The starting design is a 93-residue minibinder set against a JAB domain-containing protein from Methanomicrobiales. Its second strand pairs with a target strand, while its second helix lies along a target helix. All structures and outcomes here are computed, and no effect on binding has been measured.

Target sequence: MTIRGIKRDLLNLLLELGKDSHPNEFAALLTEECGVISELNLLPGTVTGSSSASVFFDMMPLGTHHAGSAHSHPNGVLRPSGADLNFFPRAGRYNLIIGAPYREGDWRCFTADGEPCELAVIP

Starting design: RARFRGLDARIEAEFRRLAARADAAGKKVQHRVRPEPTADGSRGEFVIDIIEEIAADPGAITPEQYERTVADSIRGMERLSAVVDRINERRAQ

Predicted starting complex, target first:
Amino acid sequence: MTIRGIKRDLLNLLLELGKDSHPNEFAALLTEECGVISELNLLPGTVTGSSSASVFFDMMPLGTHHAGSAHSHPNGVLRPSGADLNFFPRAGRYNLIIGAPYREGDWRCFTADGEPCELAVIP
Amino acid sequence: RARFRGLDARIEAEFRRLAARADAAGKKVQHRVRPEPTADGSRGEFVIDIIEEIAADPGAITPEQYERTVADSIRGMERLSAVVDRINERRAQ
Repeated sequence: MTIRGIKRDLLNLLLELGKDSHPNEFAALLTEECGVISELNLLPGTVTGSSSASVFFDMMPLGTHHAGSAHSHPNGVLRPSGADLNFFPRAGRYNLIIGAPYREGDWRCFTADGEPCELAVIP
Repeated sequence: RARFRGLDARIEAEFRRLAARADAAGKKVQHRVRPEPTADGSRGEFVIDIIEEIAADPGAITPEQYERTVADSIRGMERLSAVVDRINERRAQ
């Protein structure tokens, strides 16, 4: 299934989660429905390497794929770090970085390989 | 499966109940948050679903790791519920 975009309401939730988490990071996995990214699961702990996050991935049903991930950068840099690039392949094809000050345009989408990708915002 | 709209004192109790039942059956639980539109097609409220899923490798997780994950998930859902309540309140006004 080709992903067409992300629900505006879900994107707004992600931005609000960034604000609520600031100055800490949050991380979430994204799930699509009918070609639109519409659900999230908040990852326990920090975005990278925590044992709780690893256990959460191990809890996923066999054959289920996530659409990708979202996480926040309190420093406002909308580019993936090396740790992000190690994480994205486990999360899926569409990976969002949300950055301070968490306004409507303060996000970018990246593929599992860290390449920029487009993701339409669907009302 | 259990569904909540925003902060609800039942979230922790329901999550722990489902987690304990699922653990006894070799399963795990997780949550999902999504928008749910109103009947008139306006922007909906966010809901938190607690769902039961079969773990890919349930034998690799110790009881201590599982309990820590459950506790962390509950704290995350409480934070999510507060954020969801703020969003839903703005939309209702």

Binder H31 and V33 hydrogen-bond to the target strand at L40 to L42. On the binder's helix, L80, V83 and I87 cover a leucine-rich patch and its acidic rim, and R86, R90 and R91 form salt bridges with target D20, E16 and D9, respectively. Each step edits the current lead, initially this design.

## Step 1: positions 33 and 84

V to L at position 33, with V to L at position 84, scores below the current lead. Binder V33 sits against target L13 and L40, whereas V84 only grazes L13. The variant cannot be placed reliably, so crowding at the strand pairing is only a guess.

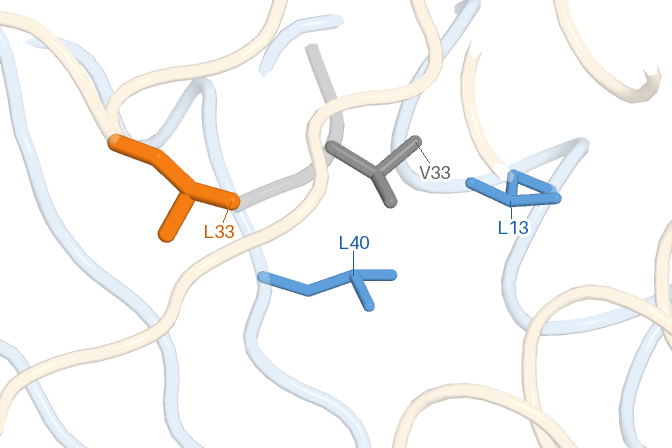
V to L at position 33, laid onto the earlier pose beside target L13 and L40, with the old side chain gray, the new one orange and target residues blue. Only one of the repeated predictions is pictured each time, with dashes for its possible hydrogen bonds; the discussion ignores those that don't recur across predictions.

## Step 2: positions 57 and 86

D to L at position 57 and R to M at position 86 also score below the lead. Binder loop residue D57 hardly meets target D58, but R86 pairs with target D20. Methionine cannot keep that salt bridge, a plausible cost, though there is no trustworthy pose to inspect.

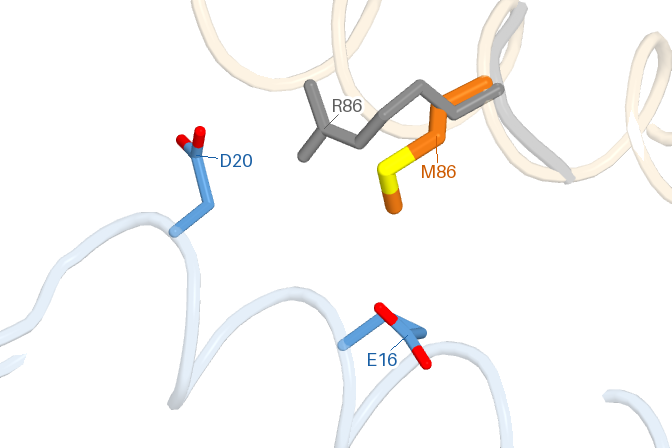
R to M at position 86, with target E16 and D20.

## Step 3: positions 55 and 91

With A to H at position 55 and R to M at position 91, the design scores below the lead. The edits enlarge a loop residue resting on target M59 and remove the charge paired with target D9. Either could matter, and the variant's placement is too uncertain to tell.

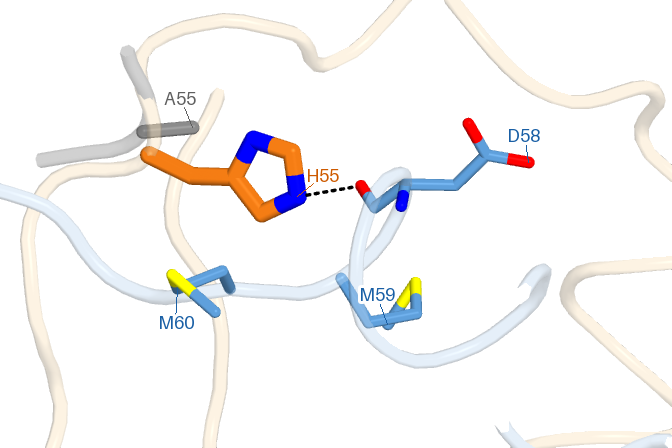
A to H at position 55, with target D58, M59 and M60.

## Step 4: positions 44 and 54

G to L at position 44 plus I to P at position 54 scores far above the lead, and both third-strand edits carry forward. Binder L44 packs against target D9, which glycine scarcely reached, while P54 only brushes target P61 and L62. The binder shifts: its P35 gains target L10, its F46 leaves target D9 and L13, and its I87 leaves L13 too. Added packing and a stiffer backbone may favor this seating, but their effects cannot be separated.

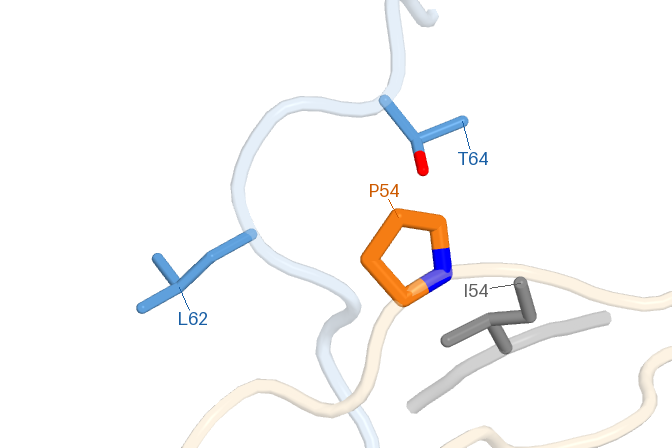
I to P at position 54, with target L62 and T64.

## Step 5: positions 28 and 87

K to I at position 28 and I to L at position 87 score above the lead and are kept. On the second strand, I28 settles against target M59, which lysine only skimmed in the lead. Binder L87 holds target E16 and also reaches L13. Both plausibly help by burying more hydrophobic surface.

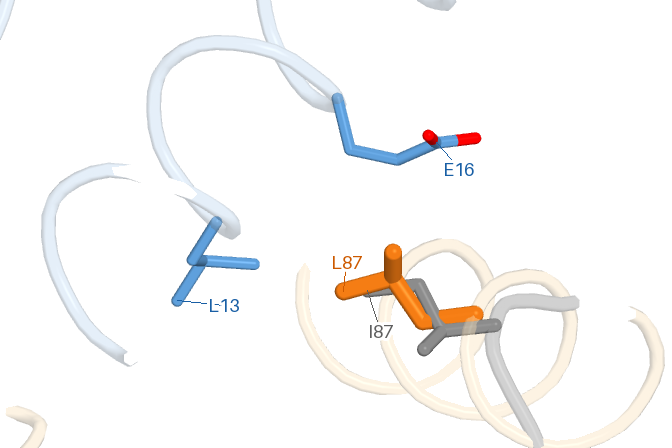
I to L at position 87, with target L13 and E16.

## Step 6: positions 30 and 79

Q to H at position 30, paired with R to A at position 79, scores below the lead. Histidine preserves the strand's hydrogen bond to target N41 and adds contact with target F56. On the helix, alanine gives up arginine's salt bridge to target D20 and hydrogen bond to target S21. That is the visible loss, but either edit could be responsible.

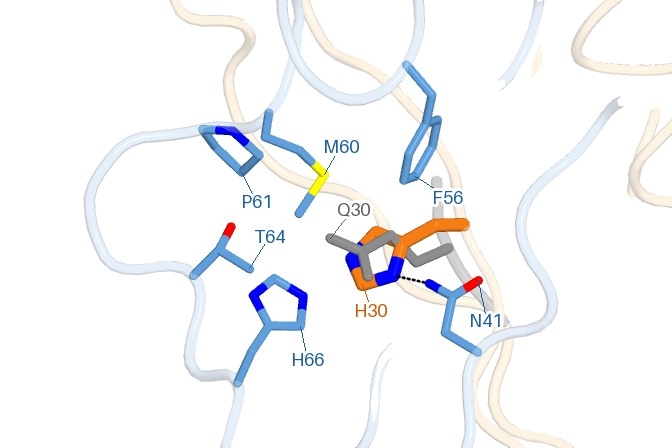
Q to H at position 30, with target residues including N41, F56 and P61.

## Step 7: positions 53 and 83

E to R at position 53 with V to W at position 83 scores far below the lead. Binder R53 stays on target P61 and adds a hydrogen bond to T64. Tryptophan keeps valine's contacts with target L13 and E16 but loses D20. Nearby, binder L80 comes off target L40 and binder L87 off target E16, suggesting that the large ring props the helices apart.

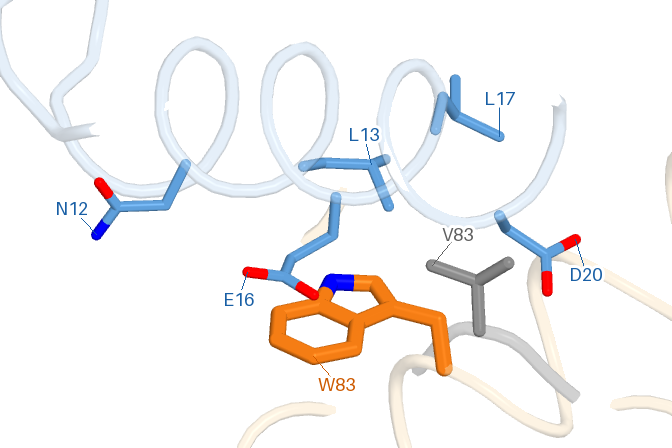
V to W at position 83, with target L13, E16, L17 and D20.

## Step 8: positions 28 and 90

The variant with I to L at position 28 and R to H at position 90 scores below the lead. Here L28 loses steady contact with target M59. Histidine, shorter than arginine and mostly neutral, forfeits the salt bridge to target E16, which may loosen this end of the helix.

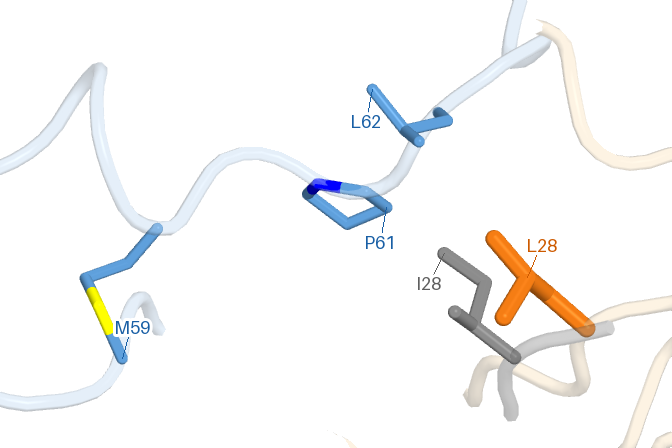
I to L at position 28, with target M59, P61 and L62.

## Step 9: positions 28 and 72

I to F at position 28 and D to Y at position 72 together score below the lead. Binder F28 still meets target M59, and Y72 on the helix keeps target P44 while adding packing and a hydrogen bond with S52. These contacts do not explain the drop.

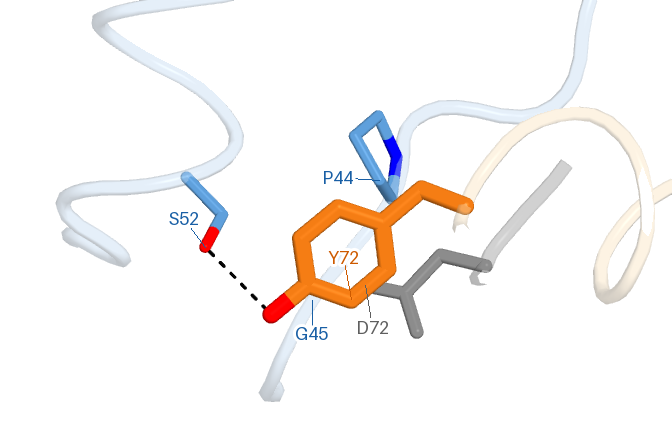
D to Y at position 72, with target P44, G45 and S52.

## Step 10: positions 46 and 69

F to L at position 46 with T to F at position 69 scores above the lead and replaces it. Threonine barely reached target P44, whereas F69 extends from the helix onto both P44 and M59, nonpolar partners well suited to a ring. Binder position 46 goes from no steady contact to a light touch on target L13. F69 looks the likelier contributor, though it is not tested alone.

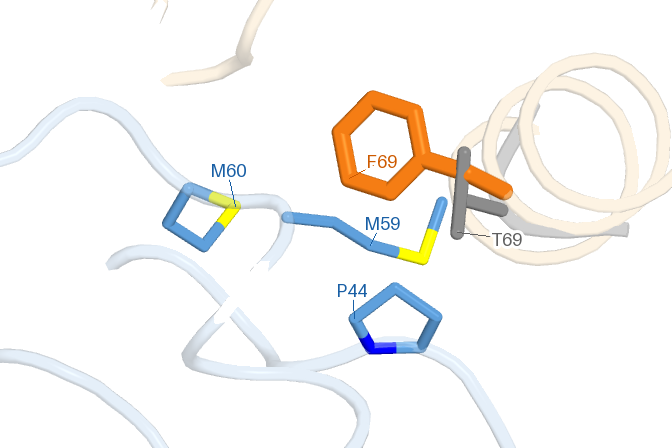
T to F at position 69, with target P44, M59 and M60.

## Step 11: positions 31 and 83

H to V at position 31 and V to I at position 83 score about level with the lead, which stays. Binder V31 loses histidine's hydrogen bonds to target N41 and L42, and I83 keeps target E16, L17 and D20 but not L13. New packing, by binder V33 on target L40 and binder L80 on target L13, may compensate.

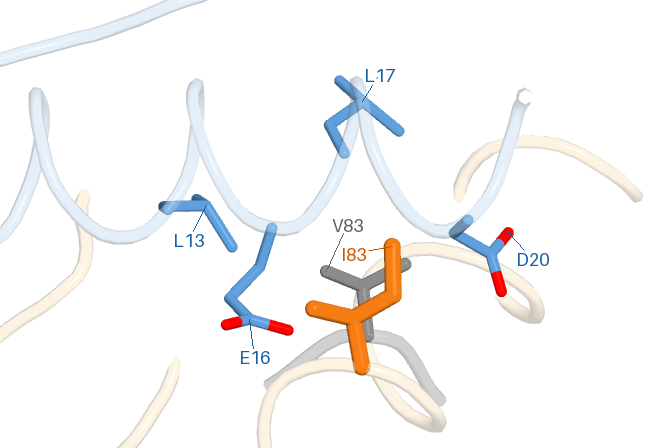
V to I at position 83, with target L13, E16, L17 and D20.

## Step 12: positions 44 and 87

Changing L to N at position 44 and L to Y at position 87 gives a design that scores below the lead. Binder N44 barely reaches target D9, and Y87 retains target E16 while losing N12 and L13. Both leucines seem to fit the target helix better than these more polar replacements.

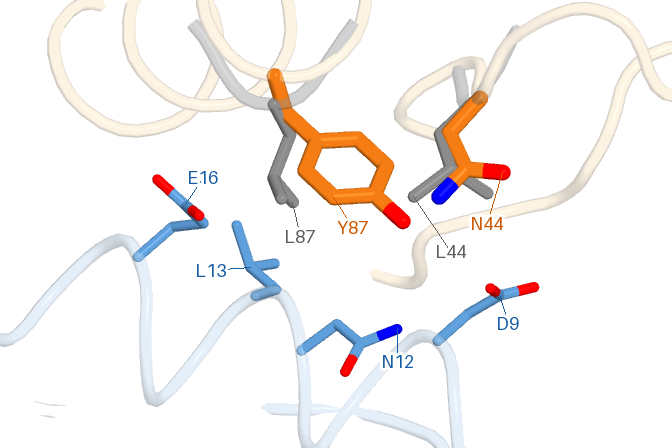
L to Y at position 87 and L to N at position 44, with target D9, N12, L13 and E16.

## Step 13: positions 61 and 91

I to V at position 61 with R to V at position 91 roughly ties the lead and is not kept. In the binder's loop, V61 holds target M59 and adds V55. Binder R91 has no steady target contact in this lead, and neither does valine, so there is probably little to lose.

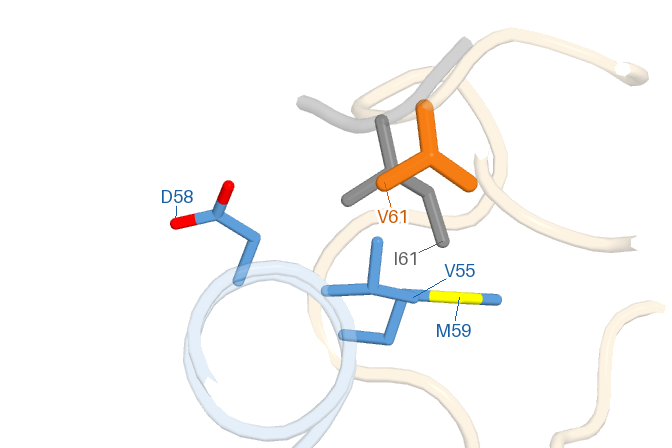
I to V at position 61, with target V55, D58 and M59.

## Step 14: positions 35 and 83

P to I at position 35 and V to H at position 83 score far below the lead. On the strand, I35 keeps target D9 and L13 but loses L10. Binder H83 retains valine's contacts and even hydrogen-bonds to target D20, yet neighboring L87 loses target N12 and E16. As with tryptophan, a ring here may disturb the next helical turn, although losing proline could also contribute.

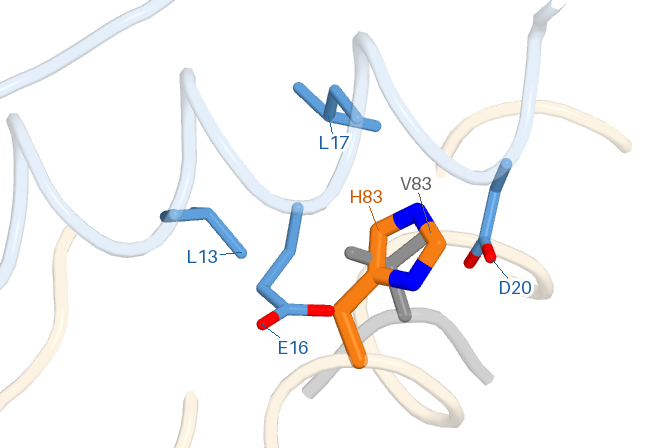
V to H at position 83, with target L13, E16, L17 and D20.

## Step 15: positions 28 and 31

I to L at position 28 plus H to V at position 31 scores on a par with the lead, leaving it in place. Binder L28 keeps target M59 and trades P61 for F56, while V31 packs against target L42 and pairs with its backbone. Since leucine is tolerated here, the drop in step 8 may owe more to losing binder R90.

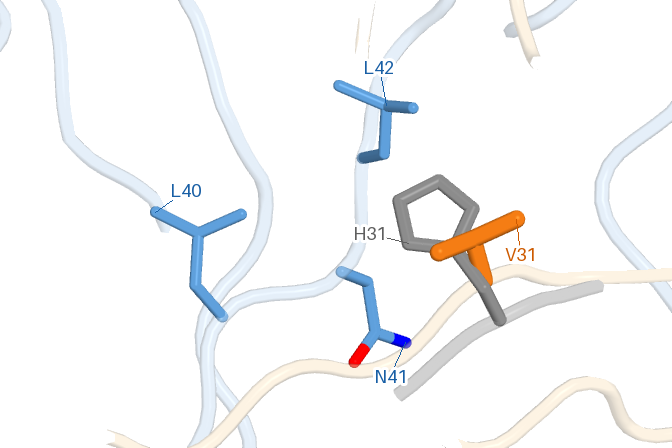
H to V at position 31, with target L40, N41 and L42.

## Step 16: positions 79 and 83

R to D at position 79 and V to A at position 83 score about even with the lead and are not adopted. Binder D79 loses the bonds to target D20 and S21, and A83 covers only target E16 and L17, while binder L80 picks up target L13. The R79 salt bridge thus looks dispensable in this setting, which cautions against blaming step 6 on its loss alone.

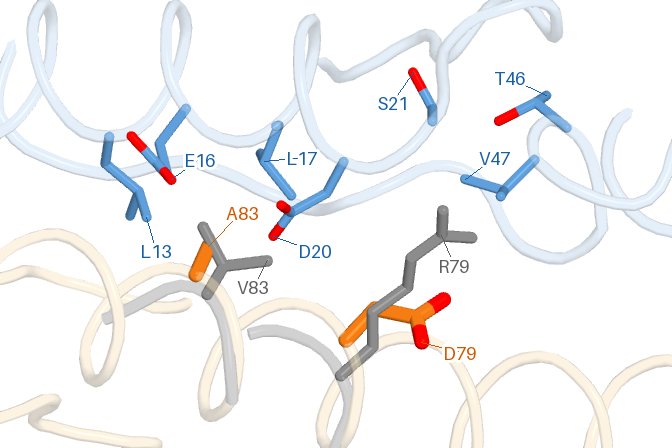
V to A at position 83 and R to D at position 79, with target residues including L17, D20, S21 and V47.

## Step 17: positions 61 and 72

With I to L at position 61 and D to Q at position 72, the design scores much the same, and the lead stands. Binder L61 keeps target M59, and Q72 keeps target P44 while adding a hydrogen bond to the backbone of G45. Packing lost elsewhere on target P61 and L62 may offset that bond.

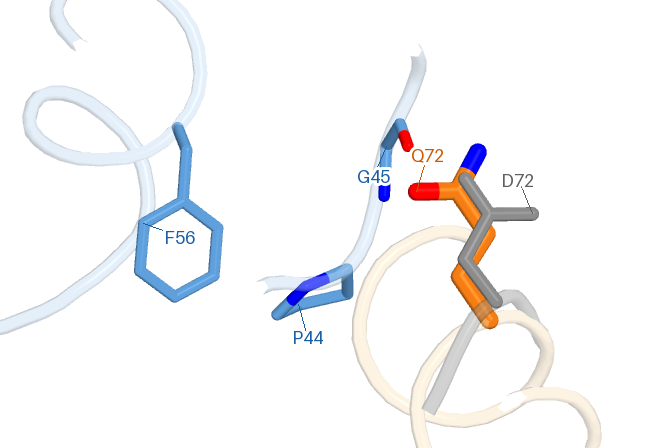
D to Q at position 72, with target P44, G45 and F56.

## Step 18: positions 46 and 87

L to Q at position 46 and L to N at position 87 score below the lead. Binder Q46 loses the light touch on target L13, and N87 merely grazes target E16, where leucine covered N12, L13 and E16. Binder V83 also comes off target L17. Polar amides appear to be poor substitutes beside this hydrophobic patch.

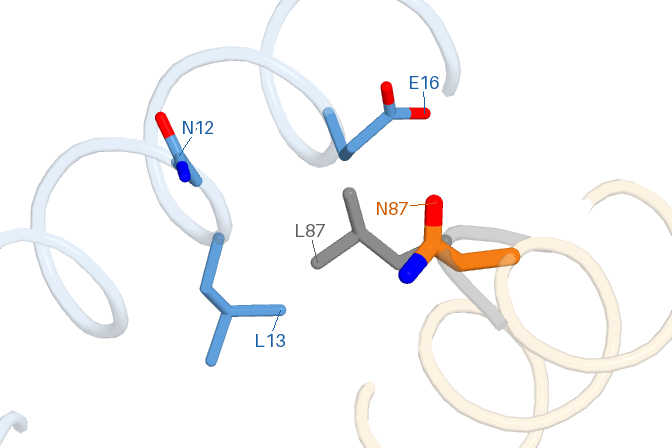
L to N at position 87, with target N12, L13 and E16.

## What this target wants

The best of the series is the lead from step 10, which scores far above the start and has a confidently predicted interface. It carries I28, L44, L46, P54, F69 and L87.

Final design: RARFRGLDARIEAEFRRLAARADAAGKIVQHRVRPEPTADGSRLELVIDIIEEPAADPGAITPEQYERFVADSIRGMERLSAVVDRLNERRAQ

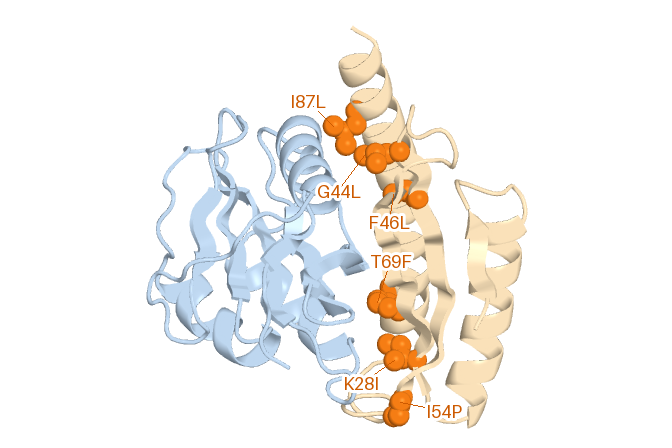
The final complex, with the target pale blue, the binder pale orange and side chains that differ from the start as orange spheres.

The predictions favor a binder that pairs its strand with target L40 to L42 through positions 31 and 33, then surrounds that pairing with fitted nonpolar side chains. Binder P35, L44, L80, V83 and L87 cover the target helix, while binder I28 and F69 meet the target loops around M59, with F69 also on P44. Arginines at binder positions 86 and 90 appear worth keeping opposite target D20 and E16.

Because the edits come in pairs, individual preferences remain inferences. Binder position 83 seems to need a small or aliphatic residue such as alanine, valine or isoleucine, and position 87 does best with leucine. Position 28 accepts isoleucine or, in one pairing, leucine, and positions 31, 61, 72, 79 and 91 allow some variation in the final design. The predictions argue against rings at 83, polar replacements for the leucines at 44 and 87, and accepting an extra hydrogen bond at the expense of packing between the helices.